# A nanobody against a Bacillota ABC transporter ATP-binding protein

The target, an ABC transporter ATP-binding protein from Bacillota, or possibly one domain of it: MSDVIIKTNGLTKDYGKGRGIFDINLEVHKGEVFGFVGTNGSGKTTTIRNMMGFIRPDSGSSTIDGLDSWKSSADIMKNVSYVPGEIAFPALKTGTEFLKSQAKYLGVTDFKYMNHIIELLQLDPTANLKRMSKGMKQKTAIVAALMGEKQILVLDVNWGNSFGGASSI

The starting nanobody, numbered sequentially rather than by an antibody scheme: QVQLVESGGGLVQAGGTLKLSCAASGSFFTFLIMAWYRQAPGKQRELVASIISSGSTNYADSVKGRFTISKDNAENTLYLRMNSLKPEDTAVYYCKALILNGDIILNYWGQGTQVTVSS

Predicted structure:
């Protein structure tokens, strides 16, 4: 397998009444720009959940970095992080408290990289999690997902407001 | 496909200077953050310096004031200028790029370049 990051073959999950995904065939290469088709709702989220091994397809298969999504989901999670479209935080007060708890879980002890990501995203992590806007919650979740430095991060969110405030390069 | 290729390593005496380069090749992407890491024998990989899209830089305390990270956007090349090198700087140096690729963010790593600082 060359540089294929993600592949699906006939991936199908049928929830009945026309809902689900049907015969999804995708190849994502490291050097290709890839966007999942559709807005929030059925096809994108279901495809991602199958790829991550969260749900079992009715037929077909998918792989990430050559690993079968369903059979090898634990191994996939070593190299892949996921940011869902709807973000739920634990019962913590601030973004800072949440990010510190995630750093401890991931074994991250040098915060220089995390702080650089926070700066990149122009996030104020001291804000109360319950009062954060959807965009601030998305940025907070992205910081948590990136601090572990896994090979791949899959985003089930719109990019326009997560990086839209960054300075130009 | 995207590749990161480091160069400029080698053997240098203590107090010397080296300039590392990391050429990024492949399809066009938005680089979110680029960084230099190093790994000495028997030690964990550590962040040396990083630069984000705004041009803001961070440095490990052990190299601050001696090393300078920079990037050339026109050439898609990341640099690390290392002054006042010490034997403790001996390591394999790795280039890293965090790249936005549509709905996916990817960490790309180079294969590394050896830096050896003799006393």
């Amino acid at each position: 397998m060359s540089d294929v990051i993600i592949k699906t073959n006939g991936l199908t999950k049928d929830y009945g009444k026309g809902r689900g995904i049907f015969d999804i065939n995708l190849e994502v290469h490291k050097g290709e720009v890839f966007g999942f088709v559709g807005t929030n709702g059925s096809g994108k989220t279901t495809t991602i959940r199958n790829m991550m091994g969260f749900i079992r397809p009715d037929s077909g298969s998918s792989t990430i970095d050559g690993l079968d999504s369903w059979k090898s989901s634990a191994d996939i999670m070593k190299n892949v992080s996921y940011v869902p479209g709807e973000i739920a935080f634990p019962a913590l007060k601030t973004g800072t408290e949440f990010l510190k708890s995630q750093a401890k879980y991931l074994g991250v002890t040098d915060f220089k990289y995390m702080n650089h990501i926070i700066e990149l995203l122009q996030l104020d992590p001291t804000a109360n999690l319950k009062r954060m806007s959807k965009g601030m919650k998305q940025k907070t979740a992205i910081v948590a997902a990136l601090m572990g430095e896994k090979q791949i991060l899959v985003l089930d969110v719109n990019w326009g407001n997560s990086f839209g405030g960054a300075s130009s390069i | 496909q995207v590749q990161l290729v480091e160069s400029g390593g080698g053997l240098v005496q203590a107090g010397g200077t080296l300039k590392l380069s990391c050429a990024a090749s492949g399809s066009f992407f938005t680089f979110l953050i680029m960084a230099w890491y190093r790994q000495a024998p028997g030690k964990q990989r550590e962040l040396v310096a990083s630069i984000i899209s705004s041009g803001s830089t961070n440095y490990a305390d052990s190299v601050k004031g001696r090393f300078t990270i920079s990037k050339d956007n026109a050439e898609n090349t990341l640099y690390l200028r290392m002054n006042s090198l010490k034997p403790e700087d001996t390591a394999v140096y790795y280039c890293k790029a965090l790249i936005l690729n549509g709905d996916i963010i990817l960490n790309y790593w180079g294969q590394g370049t050896q830096v050896t600082v003799s006393s």

All structures and binding effects here are computed predictions, not laboratory measurements.

## CDR3 and the other binding loops

What does S54D/G102L/D103I do to the starting design, our first reference? It is expected to reduce affinity greatly. In CDR3, the binder's Asp103 forms a salt bridge with target Lys44 and hydrogen bonds to the target backbone at Phe34, Phe36 and Leu155. Binder Gly102 makes little contact, and Ser54 none that lasts. Losing the polar side chain at 103 is a plausible cause, but the variant cannot be placed reliably and the mutations cannot be separated.

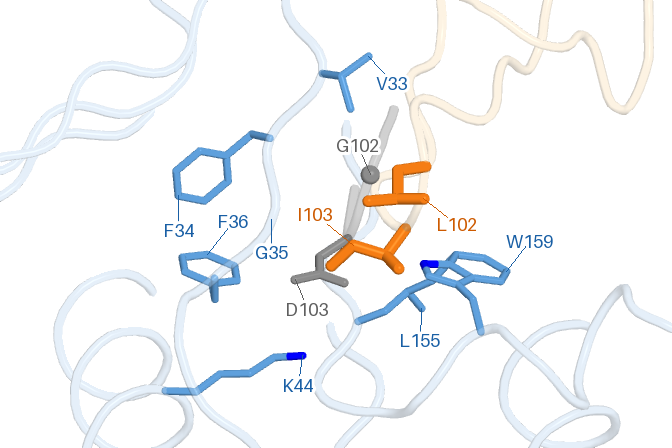
D103I and G102L are overlaid on the reference pose near target Phe34, Phe36 and Lys44, with old side chains gray, new ones orange and target residues blue. The close-ups each come from a single predicted structure, whose polar contacts are dashed; only those that persist from model to model count as bonds in the text.

How does I33V/T57L/L98S fare? It comes out far behind in the prediction, without a dependable binding mode. In the reference, binder Ile33 rests against target Tyr113 and His116, and binder Leu98 against target Leu146, while binder Thr57 only grazes His116. Shortening the side chains at 33 and 98 may leave these helical surfaces poorly covered.

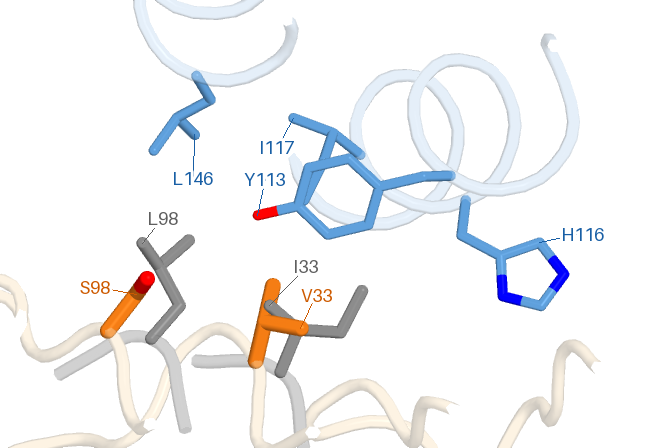
I33V and L98S appear with target Tyr113, His116 and Leu146.

What about L98Y/G102I/N107T? This step is expected to hurt badly, and its bound geometry is uncertain. It enlarges the binder residue next to target Leu146, replaces a flexible glycine, and removes the binder's Asn107, which hydrogen bonds to the backbone of target Lys150 and Gln151. Either crowding or disturbed hydrogen bonding could be responsible.

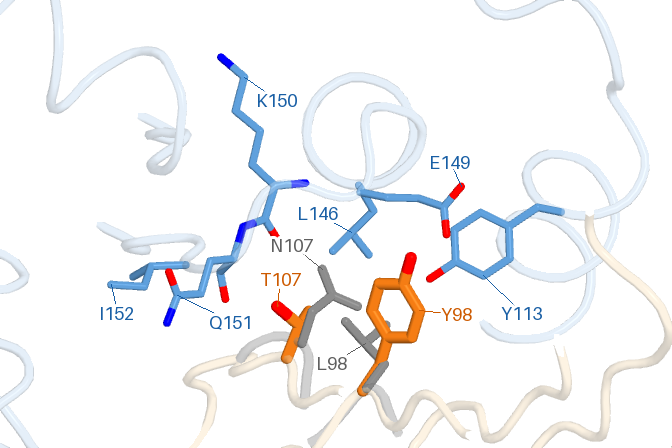
L98Y and N107T are overlaid on the reference pose beside target Leu146, Lys150 and Gln151.

## The target's helices and strands

What happens with I52T alone? The mutation is expected to reduce affinity sharply, and no convincing complex emerges. The binder's Ile52, in CDR2, lies against His116, Glu119 and Leu120 on a target helix. Threonine is smaller and more polar, so it probably covers that patch less well.

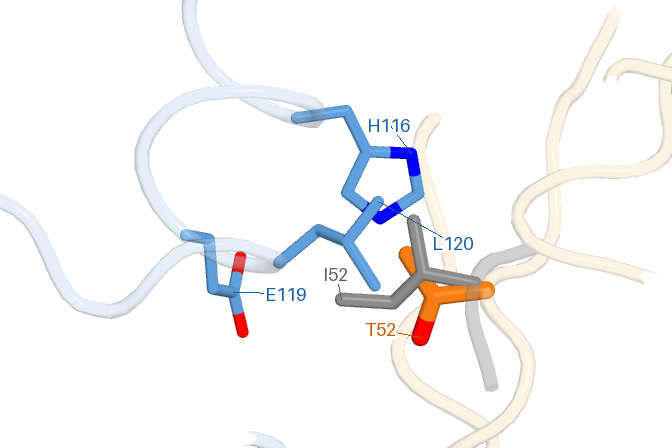
I52T is set on the reference pose against target His116, Glu119 and Leu120.

Where does F29M/S50N/N101L land? It falls far behind in the prediction, with no trustworthy placement. In the reference, binder Phe29 touches target Gly31, binder Ser50 hydrogen bonds to target His116, and binder Asn101 bonds to the backbone of target Glu32 and Val33. A leucine side chain cannot form hydrogen bonds, although any of the mutations might account for the drop.

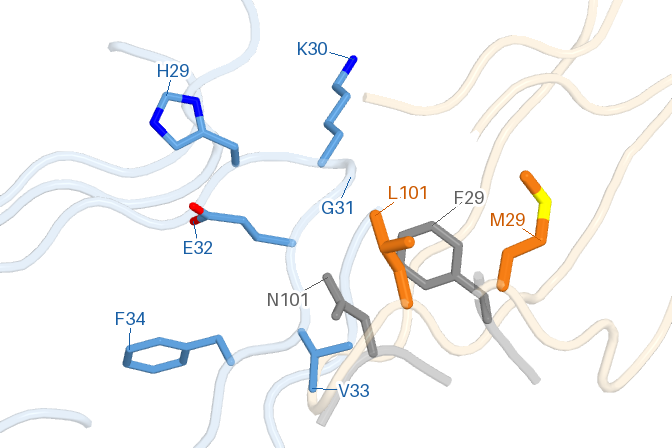
N101L and F29M are overlaid on the reference pose near target Gly31, Glu32 and Val33.

How does the design respond to D103T/I105H/N107D? The combination is expected to hurt severely, leaving its position on the target unresolved. In the reference, these CDR3 residues pair backbone to backbone with target strands, and binder Ile105 nestles against target Leu153, Leu155 and Phe163. Histidine may be too polar for that patch, but its effect is not isolated.

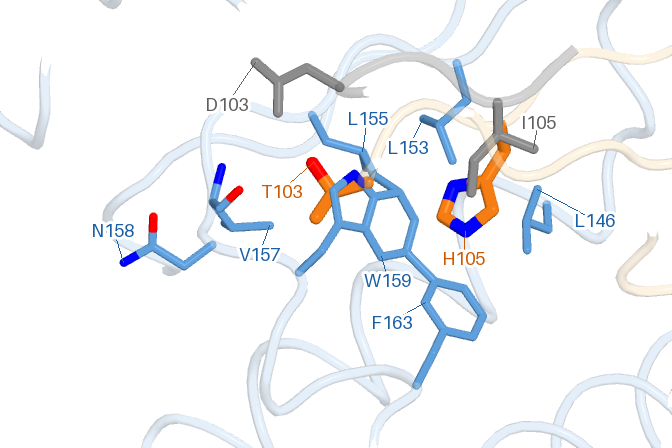
D103T and I105H are set on the reference pose beside target Leu153, Leu155 and Phe163.

What does N107F do by itself? It is expected to reduce affinity greatly. The binder's new phenylalanine still touches target Lys150 and Gln151, but the hydrogen bonds to their backbone disappear. Elsewhere, the binder loses Ser27's bond to target Gly31, along with its Leu47 packing and Lys96 hydrogen bond to target Tyr113. Aromatic packing seems a poor substitute for the asparagine's bonds.

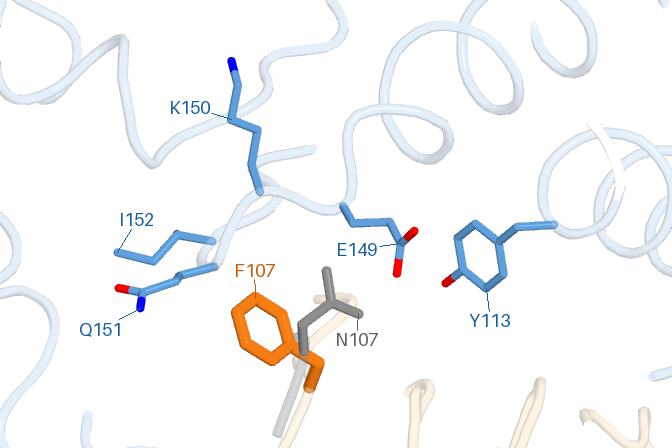
N107F is shown with target Tyr113, Lys150 and Gln151.

And S53P/S54E/Y59E, all in CDR2? This variant comes out far behind in the prediction and has no reliable bound structure. Binder Ser53 only brushes target Leu120, Ala166 and Ser167, binder Tyr59 skims target Lys112, and binder Ser54 has no steady partner. These contacts do not explain the result, though proline might distort the loop.

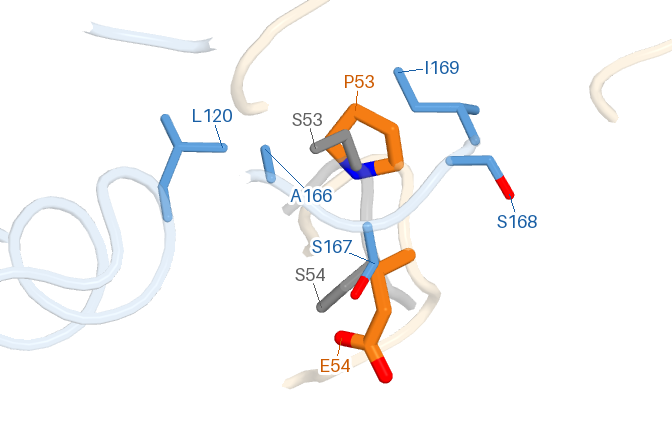
S53P and S54E are overlaid on the reference pose near target Leu120, Ala166 and Ser167.

## CDR1 and CDR3

What follows from I33L in CDR1? It is expected to enhance affinity, and the variant becomes the reference. Whereas binder Ile33 touches target Tyr113 and His116, leucine keeps only Tyr113, and binder Asn58 loses its bond to the backbone of target Lys112. The contacts do not explain the gain; leucine's different branching may simply fit more comfortably.

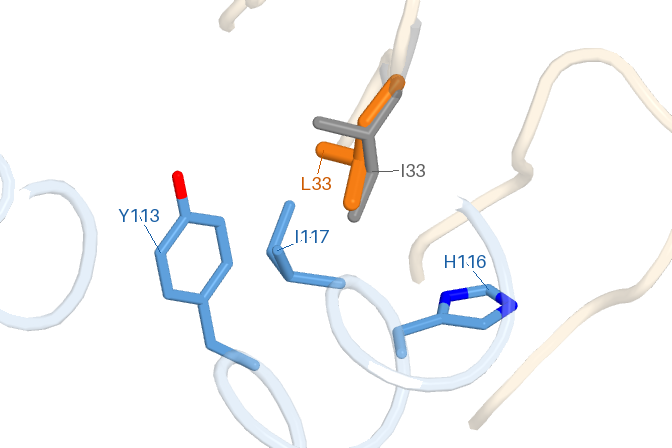
I33L appears beside target Tyr113, His116 and Ile117.

How does F28E/N107E compare? It is expected to hurt greatly, and the complex cannot be modelled with confidence. Binder Phe28 only grazes target Gly31 and Val33, whereas binder Asn107 bonds to the backbone of target Lys150 and Gln151. Given N107F, position 107 is the likelier cause, though F28E may contribute.

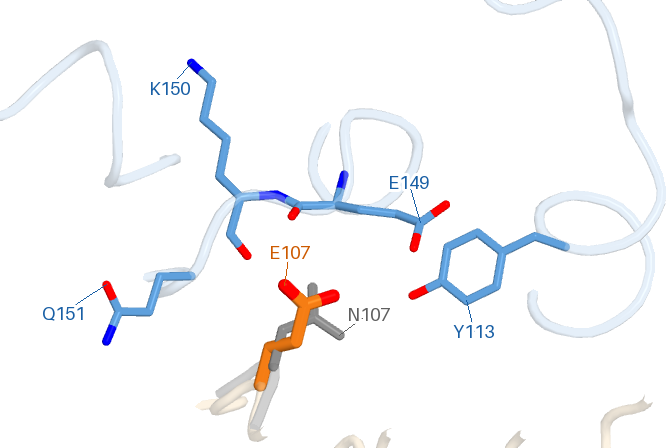
N107E is set on the reference pose near target Glu149, Lys150 and Gln151.

What is the effect of G102Q? It comes out behind in the prediction. The binder's glycine lightly touches target Phe34 and Trp159, while glutamine reaches target Gly35. Binder Tyr108 gains contact with target Gly31, but binder Leu106 leaves target Ile5, and binder Lys64 approaches the similarly charged target Lys112. The added side chain may shift the nanobody unfavorably.

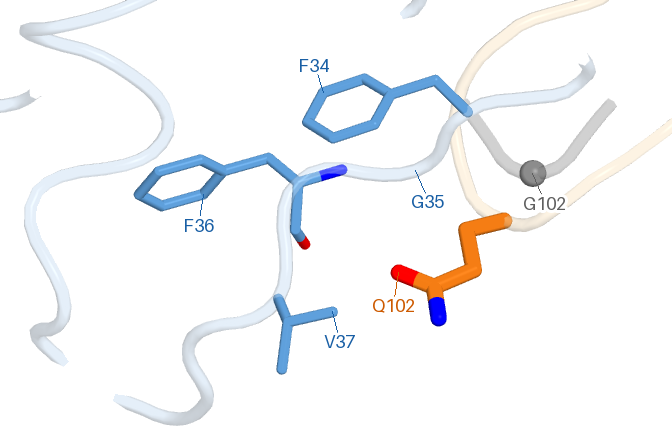
G102Q is shown with target Phe34, Gly35 and Phe36.

What does N101S/D103N bring? The pair is expected to help and joins I33L in the reference. Binder Ser101 keeps the bond to the backbone of target Glu32 but not Val33. Binder Asn103 gives up the salt bridge to target Lys44 and, in this model, the bonds to target Phe34 and Phe36. It stays against Phe36, adds packing with target Trp159 and bonds through its side chain to target Leu155's backbone. An amide can donate hydrogen bonds as well as accept them, which may suit this site, but neither mutation is tested alone.

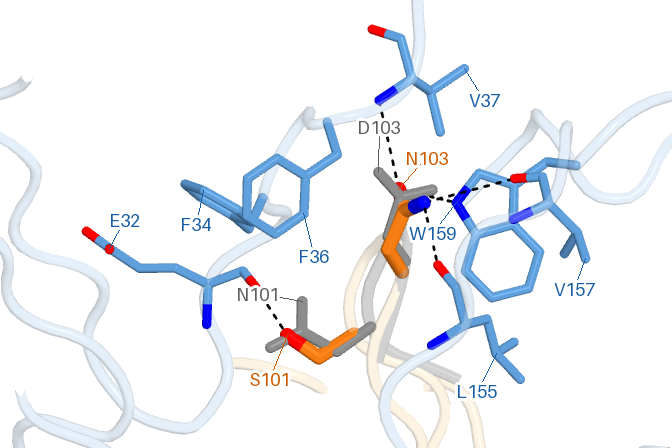
D103N and N101S appear with target Glu32, Phe36, Leu155 and Trp159.

How does F28S/L32Q/L106F turn out? It comes out ahead in the prediction, and all three mutations are carried forward. Binder Phe106 retains leucine's contacts with target Ile5 and Ile152 and adds Gly31. Binder Gln32 lies against target Leu120 and Ile169, where leucine only brushes Leu120, and binder position 28 loses a marginal contact with Gly31. Elsewhere, binder Leu33 reaches target Ile117 and binder Asn58 regains its bond to target Lys112. Fuller packing may explain the benefit, without any single mutation earning the credit.

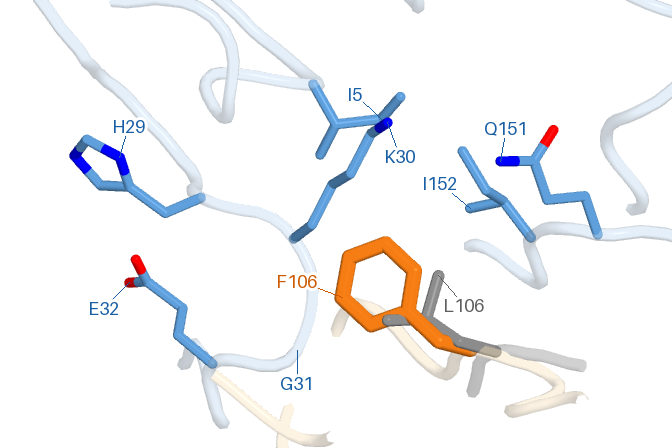
L106F is shown among target Ile5, Gly31 and Ile152.

What about Q32L/I52T/N103R? This step is expected to reduce affinity. Binder Leu32 trades target Leu120 and Ile169 for Phe163, and binder Thr52 keeps target His116 and Leu120 but loses Glu119. Binder Arg103 reaches target Ile48 and Val157, yet of asparagine's hydrogen bonds it retains only the backbone pairing with target Leu155. Those lost bonds may matter, as may I52T, which was unfavorable alone.

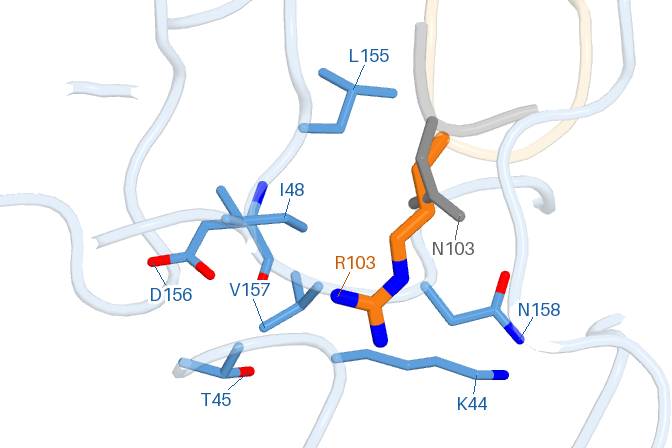
N103R appears near target Ile48, Leu155 and Val157.

What does N103L do on its own? It is expected to hurt greatly. The binder's leucine preserves backbone pairing with target Phe34 and Leu155 and touches target Gly35, Phe36 and Lys44. However, it cannot make the side-chain bonds that Asn103 now forms to the target backbone at Phe36, Leu155 and Val157. This suggests that polar bonding matters more here than hydrophobic contact.

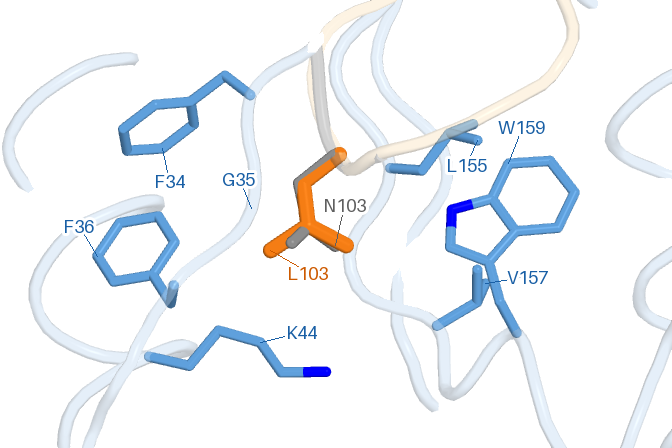
N103L is shown with target Phe36, Lys44, Leu155 and Val157.

## The edges of the interface

Does N58D change the picture? It comes out about level in the prediction, so the reference stays. Binder Asp58 still rests on target His116 but loses the bond to target Lys112's backbone, while binder Val2 and Leu100 gain contacts with target Gly31 and Leu146, respectively. The lost bond seems either dispensable or compensated.

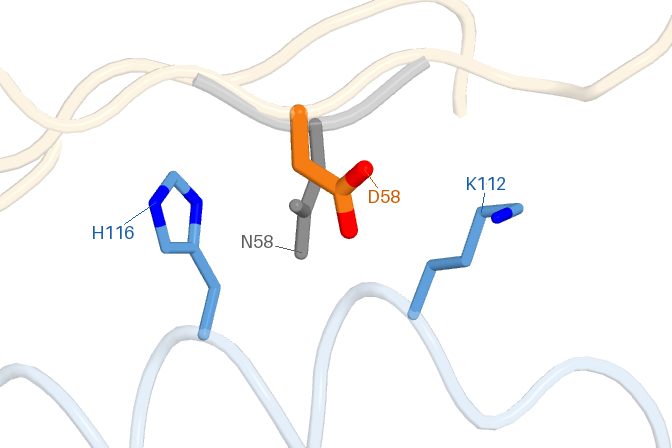
N58D appears beside target Lys112 and His116.

What happens next door with Y59V? It is expected to leave affinity about unchanged and is not kept. Either binder residue only skims target Lys112, which probably explains the tolerance, even though binder Lys96 stops packing against target Tyr113.

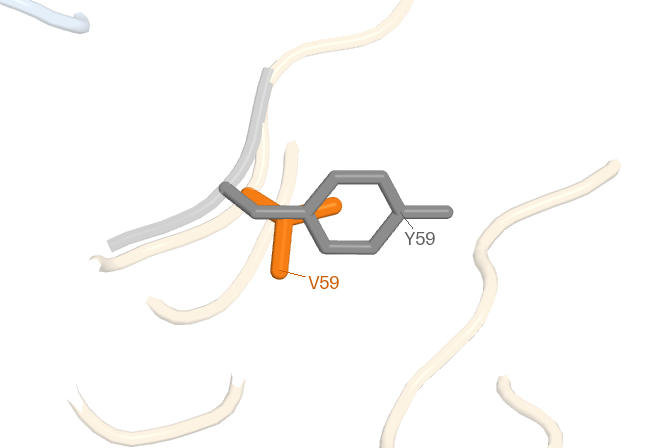
Y59V is shown with no target residue close enough to draw.

How does S101D fare in CDR3? It is expected neither to help nor to hurt appreciably, and serine stays. In the current reference, binder Ser101 only brushes target Val33, Trp159, Ser167 and Ile169. Aspartate settles against Val33, a nonpolar side chain that offers its charge no obvious partner.

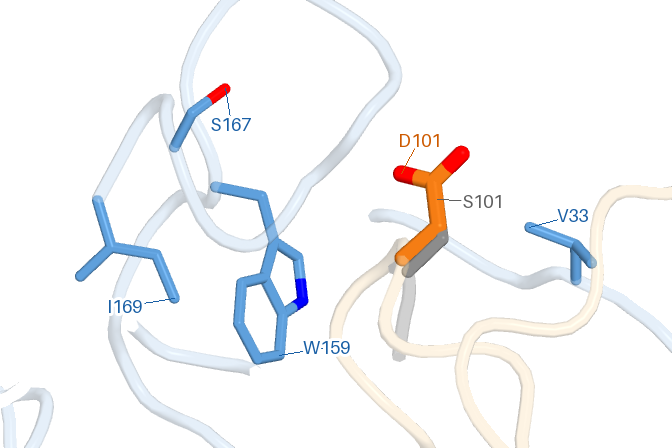
S101D appears with target Val33, Trp159, Ser167 and Ile169.

## The whole interface

The best design overall carries F28S/L32Q/I33L/N101S/D103N/L106F. It comes out far ahead of the start in the prediction, with a confidently modelled interface.

Its sequence is: QVQLVESGGGLVQAGGTLKLSCAASGSSFTFQLMAWYRQAPGKQRELVASIISSGSTNYADSVKGRFTISKDNAENTLYLRMNSLKPEDTAVYYCKALILSGNIIFNYWGQGTQVTVSS

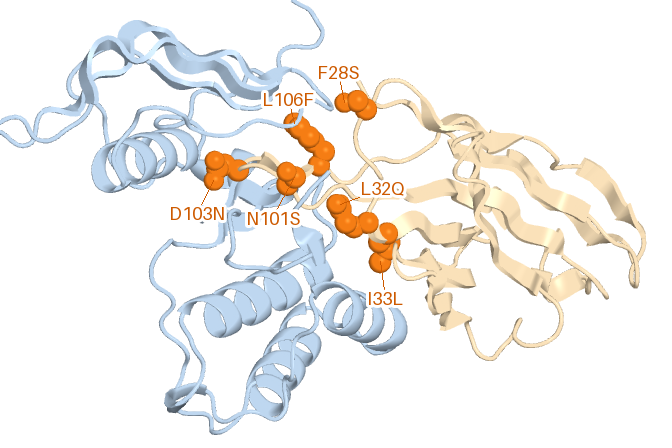
The whole final complex shows the target in pale blue and the binder in pale orange, with side chains that differ from the start as orange spheres.

The predictions favor a CDR3 that pairs with the target's strands. Asparagine suits binder positions 103 and 107, where it hydrogen bonds to the target backbone. Between them, the binder's hydrophobic Ile104, Ile105 and Phe106 cover target Ile5, Ile6, Phe34 and the stretch from Ile152 to Leu155.

Against the target helix running through Tyr113, His116 and Leu120, the favored binder places aliphatic Leu33 and Ile52, Gln32's long polar side chain, and the small hydrogen-bonding Ser50 and Ser56. Binder Leu98 covers target Leu146. Binder Asp61 and Lys96 form salt bridges with target Lys112 and Glu149, though no step tests their importance.

The predictions argue against hydrophobic replacements at binder positions 103 and 107, threonine at 52, and a long side chain in place of Gly102. Positions 58, 59 and 101 tolerate the single mutations tried, with no expected gain in affinity.